# Side chains at the interface of a minibinder and a DUF6429 protein

The target is a DUF6429 domain-containing protein.

Target sequence: MEKEDLKEEIKELTLMLLYLTSWKENEFGIQYLRSWKGYGFGILNELTEEDLIPGSHRSKSVMIADEGIKNARESLKQYDMTEQ

Starting minibinder, the first template: SKFDKFNYKSPTLVANVLKRLKVVIKILKIVAKFASKRIRRLVRRLLKKVDKAQKKLKNYKKYTNDELGETMLDVQDILSELGQIVDAAFAELN

Backbone model:
């Protein structure tokens, strides 16, 4: 398995778990999801470059963008997941 | 509670996360085949954390939703460590 294949697998899993551990925030009537950063900065940077988890490098949390939520839900739906 | 968004006691959710942890183990075994002794020690430590998370998830019915939410945070930390191990292992090849 090539390095890029391994990193792609880790990115999918990371995004899924960021979504599963996210919480709702409300700013000025707009609701969005945030999750805590991990220590795998290479993977987090790739997800940020893809606009799936926008955020500043100084923040200990990231926002999950709508496309990131969509991708996480697709990973969950592959196994008939239940959400609230 | 910060874990109110999901029902972590769902059999299908638990099964998905257990299956994904098997993928984590597969990646760690691939890395261990070419990694240095130092990286293989990190792999072994992470495999122990994976085993602990798998045991909790296999017995999910005995835990509260909040306790399973904490387990999801543990899995997130496992993924963070996995990313670091993969990055380090490939950096040592070059």
């Amino acid at each position: 398995m090539e390095k890029e294949d391994l990193k792609e697998e880790i990115k999918e899993l990371t995004l899924m778990l960021l979504y599963l551990t996210s919480w709702k925030e409300n700013e000025f009537g707009i609701q969005y999801l945030r999750s805590w950063k991990g220590y795998g900065f290479g993977i987090l940077n790739e997800l940020t470059e893809e606009d799936l988890i926008p955020g500043s490098h100084r923040s200990k949390s990231v926002m999950i963008a709508d496309e990131g939520i969509k991708n996480a839900r697709e990973s969950l739906k592959q196994y008939d997941m239940t959400e609230q | 509670s910060k874990f109110d968004k999901f029902n972590y006691k769902s059999p299908t959710l638990v099964a998905n996360v257990l299956k994904r942890l098997k993928v984590v183990i597969k990646i760690l075994k691939i890395v261990a085949k070419f990694a240095s002794k130092r990286i293989r020690r990190l792999v072994r430590r992470l495999l122990k954390k994976v085993d602990k998370a798998q045991k909790k998830l296999k017995n999910y019915k005995k835990y509260t939703n909040d306790e399973l939410g904490e387990t999801m945070l543990d899995v997130q930390d496992i993924l963070s460590e996995l990313g670091q191990i993969v990055d380090a292992a490939f950096a040592e090849l070059n």

All structures and changes in binding described here are computed predictions, unconfirmed by measurement.

## The faces of helices 1 and 3

What does K19W+Q76G do, given that binder Lys19 in helix 1 rests on target Tyr79, and binder Gln76 in helix 3 hydrogen-bonds to target Thr21 and the Trp36 backbone? The pair is predicted to be harmless, with no clear gain, so the template stays. The binder sits differently, with Trp19 against target Leu20, Met81 and Thr82, and Gly76 without a steady partner. New packing may offset the lost hydrogen bonds.

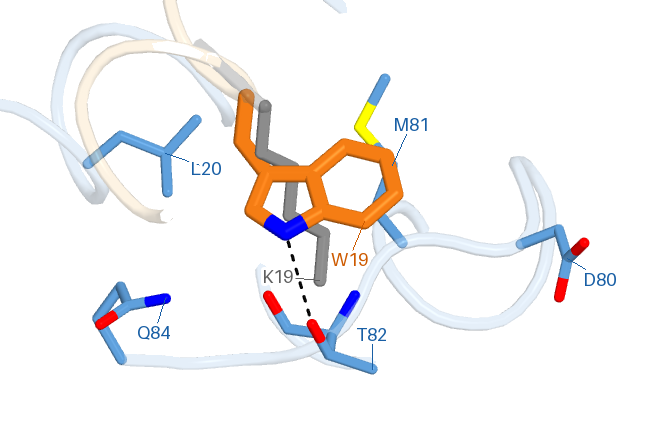
K19W near target Leu20, Met81 and Thr82, with the old binder laid onto the new pose (old side chain gray, new orange, target residues blue). These views use one predicted model apiece and draw its polar contacts as dashes; only those that persist from model to model count as bonds in the text.

Is there room for V24Y+V86Y, where binder Val24 grazes target Leu13 and binder Val86 lies against target Ile10? This variant is predicted to bind far more weakly and is dropped. It cannot be placed reliably on the target. Crowding by either large ring is a plausible cause.

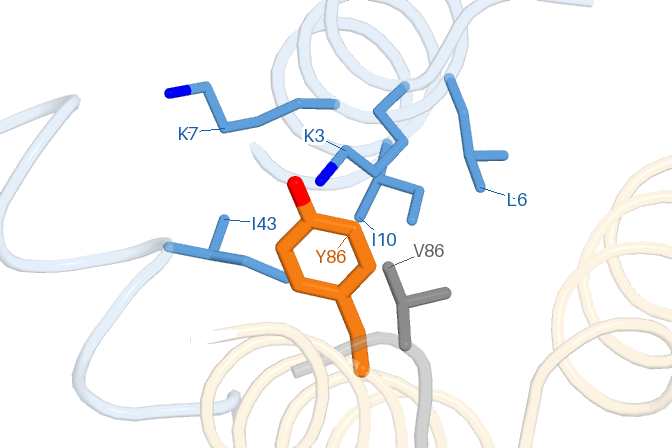
V86Y among target Lys3, Leu6, Lys7 and Ile10.

Does R20K matter, when binder Arg20 forms a salt bridge with target Glu12, hydrogen-bonds to the Ser75 backbone and lies across Leu13, Met16 and Tyr79? It is expected to hurt greatly, and Arg20 stays. No dependable pose emerges. Lysine keeps the charge, but probably cannot reproduce the packing and hydrogen bonding of arginine's flat guanidinium group.

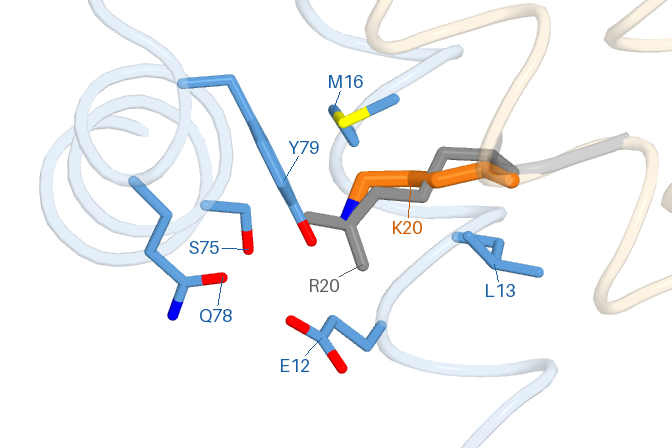
R20K laid onto the earlier pose, beside target Glu12, Leu13, Met16 and Tyr79.

What about I27K, which puts a charge where binder Ile27 touches target Leu6? Predicted binding is about the same, and the template is unchanged. Lys27 lies along target Met1 and Leu6 and forms a salt bridge with Glu9, while other contacts come and go. Lysine's carbon chain probably stands in for isoleucine, with its charge accommodated by the nearby acid.

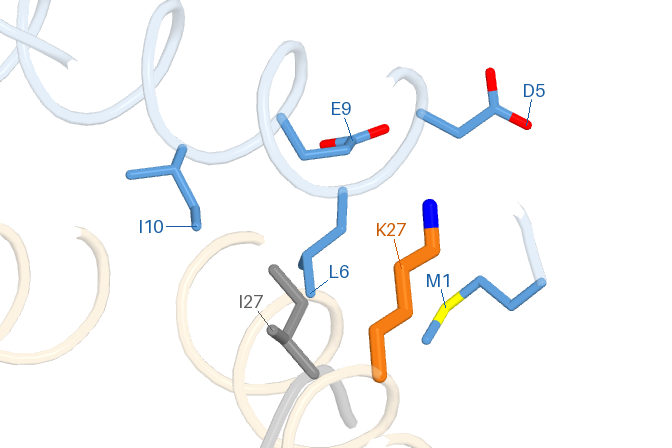
I27K with target Met1, Leu6 and Glu9.

How does G83V+Q84V fare, when binder Gly83 just brushes target Ile10 and Ile43, and binder Gln84 leans on target Tyr39 and hydrogen-bonds to its backbone? It is predicted to diminish binding sharply and is set aside. The pose is uncertain. Val83 may be too bulky for a close approach, and Val84 has no side-chain group for hydrogen bonding, so either could be responsible.

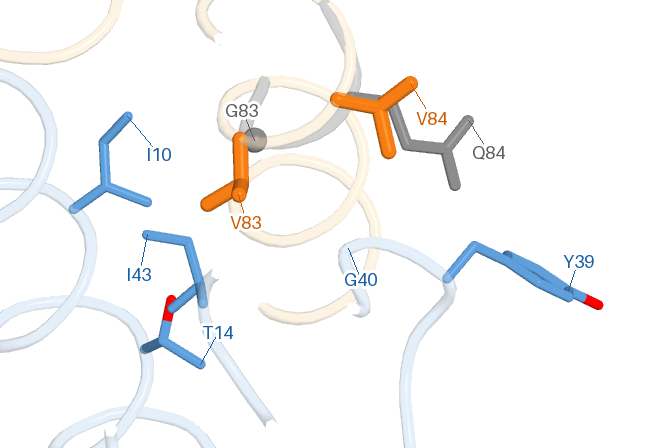
G83V+Q84V laid onto the earlier pose, near target Ile10, Tyr39 and Ile43.

Binder Val23 touches target Leu13, binder Leu73 touches target Thr21, and binder Gln76 bonds to target Thr21 and Trp36. What follows from V23S+L73K+Q76A? Much weaker binding is predicted, and the variant is not kept. With no trustworthy pose, one can only suspect the cost of making hydrophobic contacts polar, since Gln76 has already been removed in another variant without a net penalty.

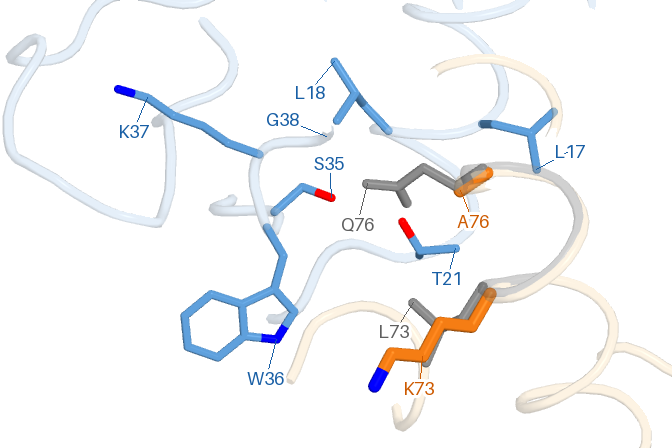
L73K+Q76A laid onto the earlier pose, by target Thr21, Trp36 and Lys37.

## The N-terminal loop and helix 3

What comes of K5T+L73D+F90G, where binder Lys5 meets target Leu33, binder Leu73 meets target Thr21, and binder Phe90 covers target Lys3 and Leu6? The combination is predicted to be harmful, and the template stands. Its placement is unresolved. Losing the aromatic ring or putting an acid at a packing position could each contribute.

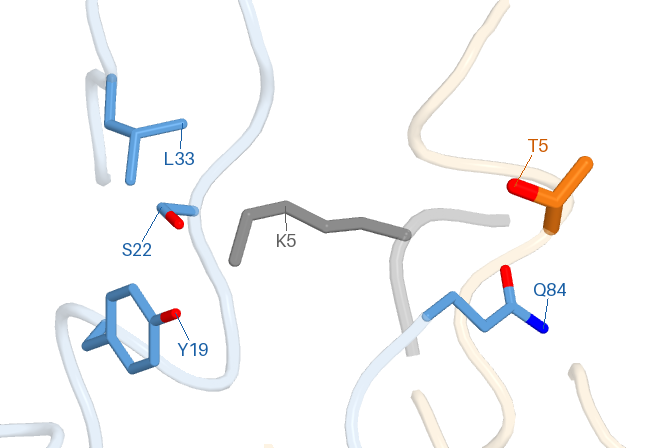
K5T laid onto the earlier pose, near target Tyr19, Ser22 and Leu33.

And Y8R+F90A, given that binder Tyr8 hydrogen-bonds to the backbone of target Leu20 while binder Phe90 rests on target Lys3 and Leu6? This pair is expected to hurt badly and is discarded. No convincing complex is modelled. Shrinking Phe90 is common to this variant and the previous one, which casts suspicion on it without isolating it.

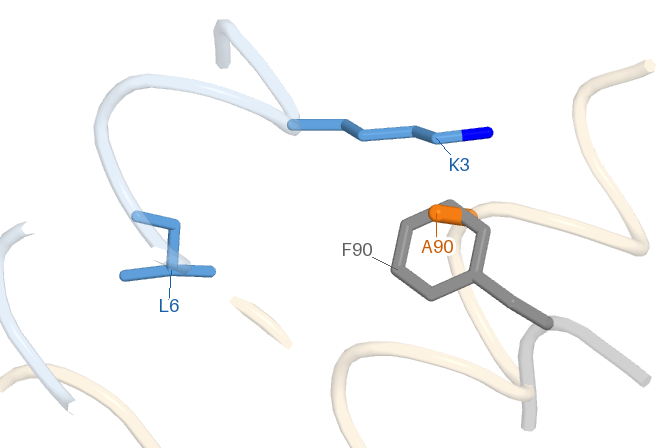
F90A beside target Lys3 and Leu6.

Which way does F6V+Q76A+S80T go? Binder Phe6 sits against target Tyr19, Leu20 and Glu83, and binder Gln76 bonds to target Thr21 and Trp36. Binder Ser80 touches target Gly38 and Tyr39 and hydrogen-bonds to the backbone of Tyr39 and Gly40.

The variant is predicted to bind more tightly and becomes the template. The pose shifts: Val6 meets target Trp23, Ala76 only skims target Leu17 and Gly38, and Thr80 bonds to the backbone of target Gly40. Binder Lys2 and Lys5 now reach target Trp36 and Trp23, respectively, while some contacts go, including binder Tyr8's hydrogen bond. Smaller side chains may let the loop settle onto the tryptophans, but no single substitution can take the credit.

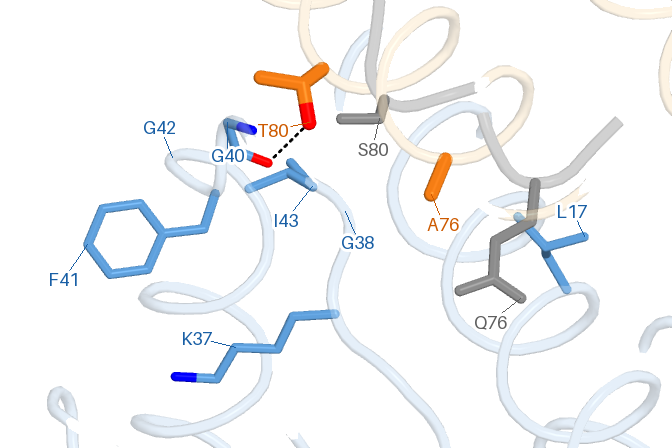
Q76A+S80T with target Leu17, Gly38 and Gly40.

In this template, binder Lys2 lies on target Trp36 and bonds to it through the backbone, binder Val86 touches target Leu6, Lys7 and Ile10, and binder Asp87 forms salt bridges with target Lys3 and Lys7. What should K2R+V86R+D87P do? A large loss of binding is predicted, so the template remains. The pose is unreliable, but proline probably disrupts the helix as well as removing the acid, and Arg86 would bring positive charge near the target lysines.

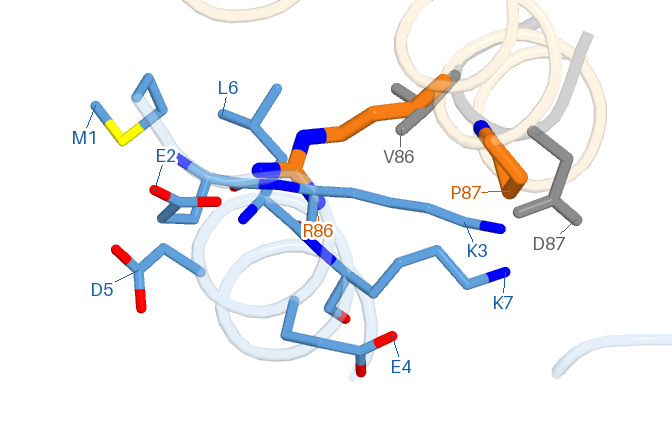
V86R+D87P laid onto the earlier pose, facing target Lys3, Leu6 and Lys7.

What does V86Y do alone, replacing the valine that touches target Leu6, Lys7 and Ile10? It is predicted to diminish binding and is not carried forward. Tyr86 keeps those partners and adds packing and a backbone hydrogen bond with target Lys3. Elsewhere, however, binder Lys5, Val17 and Arg20 lose contacts with target Trp36, Leu17 and Asp80, respectively. The ring may gain locally while nudging the rest of the binder out of place.

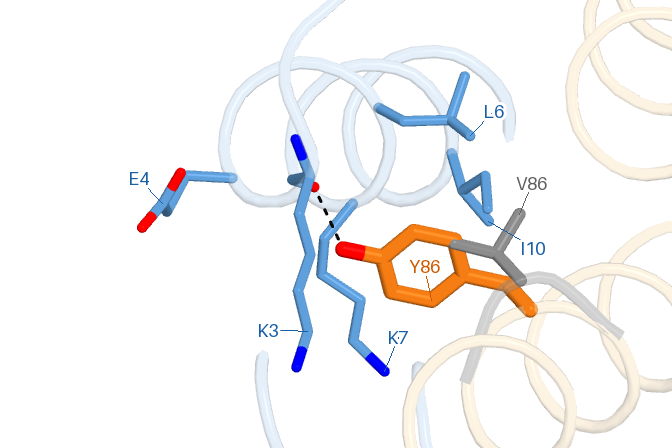
V86Y against target Lys3, Leu6, Lys7 and Ile10.

## Along the target's first helix and its Trp36–Gly40 loop

How about V23I+T80D, where binder Val23 contacts target Glu9, Leu13 and Tyr79, and binder Thr80 bonds to the backbone of target Gly40? The pair is expected to help, and it becomes the template. Ile23 keeps the same neighbours, while binder Asp80 rests on target Gly40 and hydrogen-bonds to the backbone of Gly42 and Ile43. Binder Leu73 also gains contact with target Lys37.

Target Gly42 and Ile43 begin a helix, where free backbone NH groups suit a carboxylate. Aspartate may cap that helix and isoleucine may fill its space better, though their shares cannot be separated.

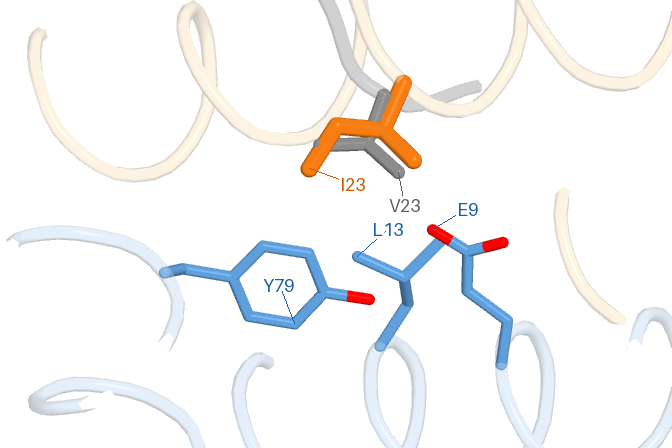
V23I with target Glu9, Leu13 and Tyr79.

What happens with I27R+D87A, when binder Ile27 lies on target Leu6 and Glu9, and binder Asp87 pairs with target Lys3 and Lys7? The variant is predicted to bind much more weakly and is left behind. It has no well-defined pose. Because position 27 tolerates lysine in the starting design, the lost salt bridges are the likelier cause, though arginine may contribute.

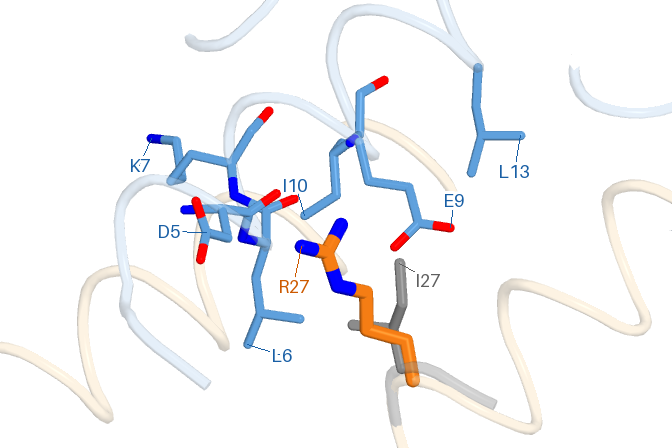
I27R laid onto the earlier pose, near target Leu6 and Glu9.

Binder Val86 now touches target Leu6 and Lys7, so how does V86D fare? It is predicted to be very harmful, and valine stays. The complex cannot be modelled with confidence. Despite the nearby lysine, the site is largely hydrophobic, and stripping water from a carboxylate there probably costs more than an ion pair could repay.

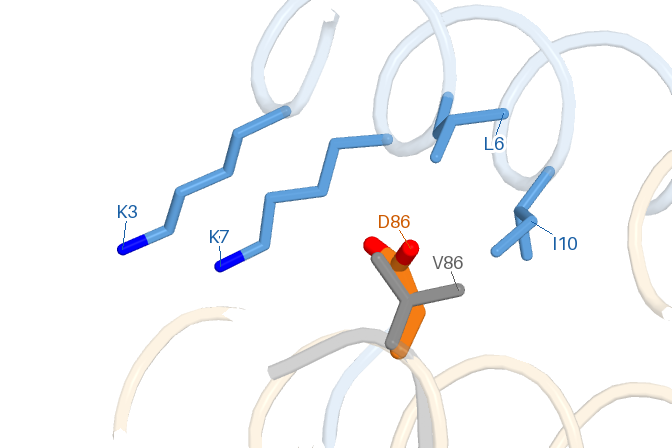
V86D among target Lys3, Leu6, Lys7 and Ile10.

What is the effect of K2F, where binder Lys2 lies against target Trp36 and makes a backbone hydrogen bond to it? The substitution is expected to hurt, so Lys2 is retained. Phe2 keeps both interactions, but neighbouring binder Phe3 loses its contact with Trp36. The adjacent rings may compete for one surface, although the contacts offer only a thin explanation.

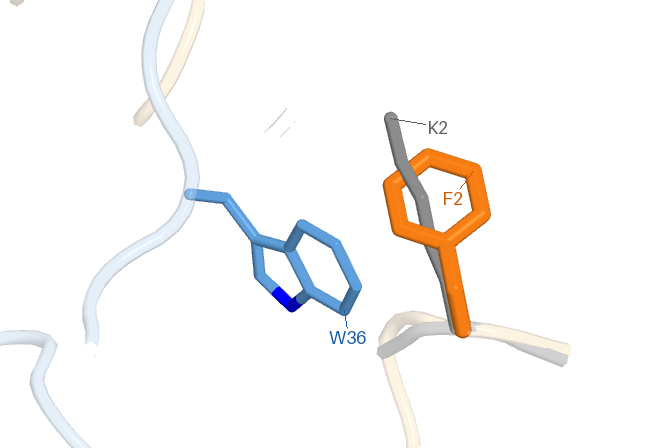
K2F beside target Trp36.

And F90K, at the binder ring that covers target Lys3 and Leu6? Predicted binding falls steeply, and Phe90 is kept. No reliable pose is found. Lysine presumably gives up broad hydrophobic contact while adding charge near target Lys3 and Lys7. This fits the losses in both earlier variants that remove the ring.

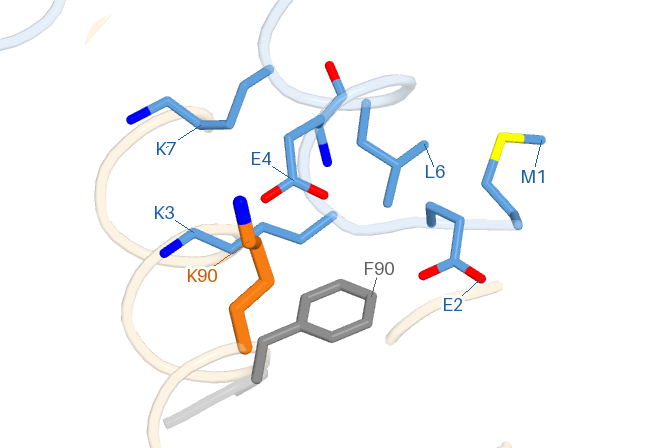
F90K laid onto the earlier pose, near target Lys3, Leu6 and Lys7.

What does R20I do, now that binder Arg20 lies across target Leu13, Met16 and Tyr79 and forms a salt bridge with target Asp80? It is predicted to boost binding greatly, and this variant becomes the template. Ile20 nestles against target Leu13, Leu17 and Met81. Binder Leu13 gains contact with target Thr21, and binder Asn16 and Lys19 hydrogen-bond to the backbone of target Thr82 and Asp80, respectively.

This patch appears to prefer a compact hydrophobic group. Arginine may compensate for its charge through polar bonds that lysine makes less well, whereas isoleucine has no charge to accommodate. The comparison is indirect, since R20K belongs to an earlier template and pose.

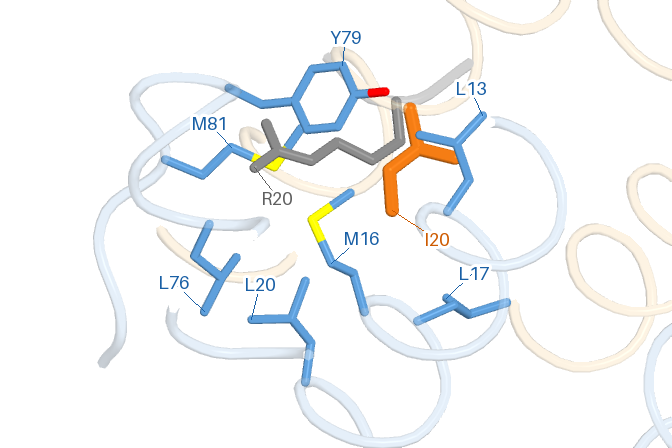
R20I with target Leu13, Met16, Leu17, Tyr79 and Met81.

## The whole interface

The best design overall carries F6V+R20I+V23I+Q76A+S80D relative to the start. It is predicted to bind far more tightly, with a confidently modelled interface.

Final sequence: SKFDKVNYKSPTLVANVLKILKIVIKILKIVAKFASKRIRRLVRRLLKKVDKAQKKLKNYKKYTNDELGETMLDVADILDELGQIVDAAFAELN

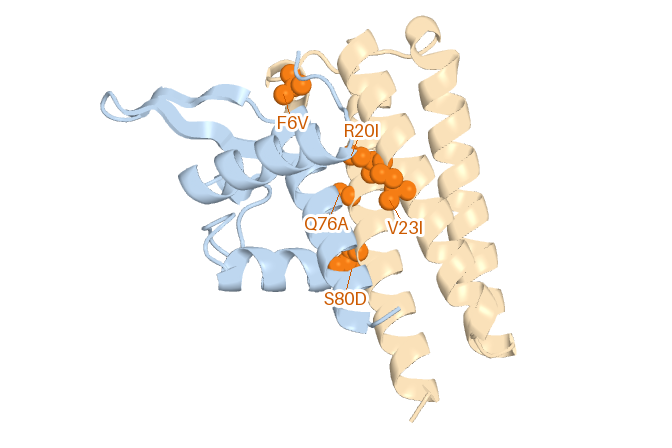
The final complex, with the target pale blue, the binder pale orange and the side chains that differ from the start as orange spheres.

So what does this target want from a binder? The predictions favor aliphatic side chains along target Leu6, Ile10, Leu13 and Leu17, supplied by binder Ile20, Ile23, Leu79, Leu82 and Val86, with the aromatic Phe90 at one end. Binder position 27 appears more forgiving, accepting lysine beside target Glu9.

Around that core, the favored design places acids where they have specific partners: binder Asp80 at the backbone of target Gly42 and Ile43, and binder Asp87 beside target Lys3 and Lys7. Its loop residues Lys2, Phe3, Lys5 and Val6 cover target Trp23 and Trp36, and its position 76 is small. Support for most of these choices comes from combined substitutions or modelled contacts, so it is less direct.

The predictions argue against bulk or charge at binder position 86, lysine at 20, phenylalanine at 2 and loss of the ring at 90. Less directly, they discourage removing Asp87 or placing valines at both 83 and 84. They also favor judging a substitution by the whole interface, since a new local contact can come with losses elsewhere.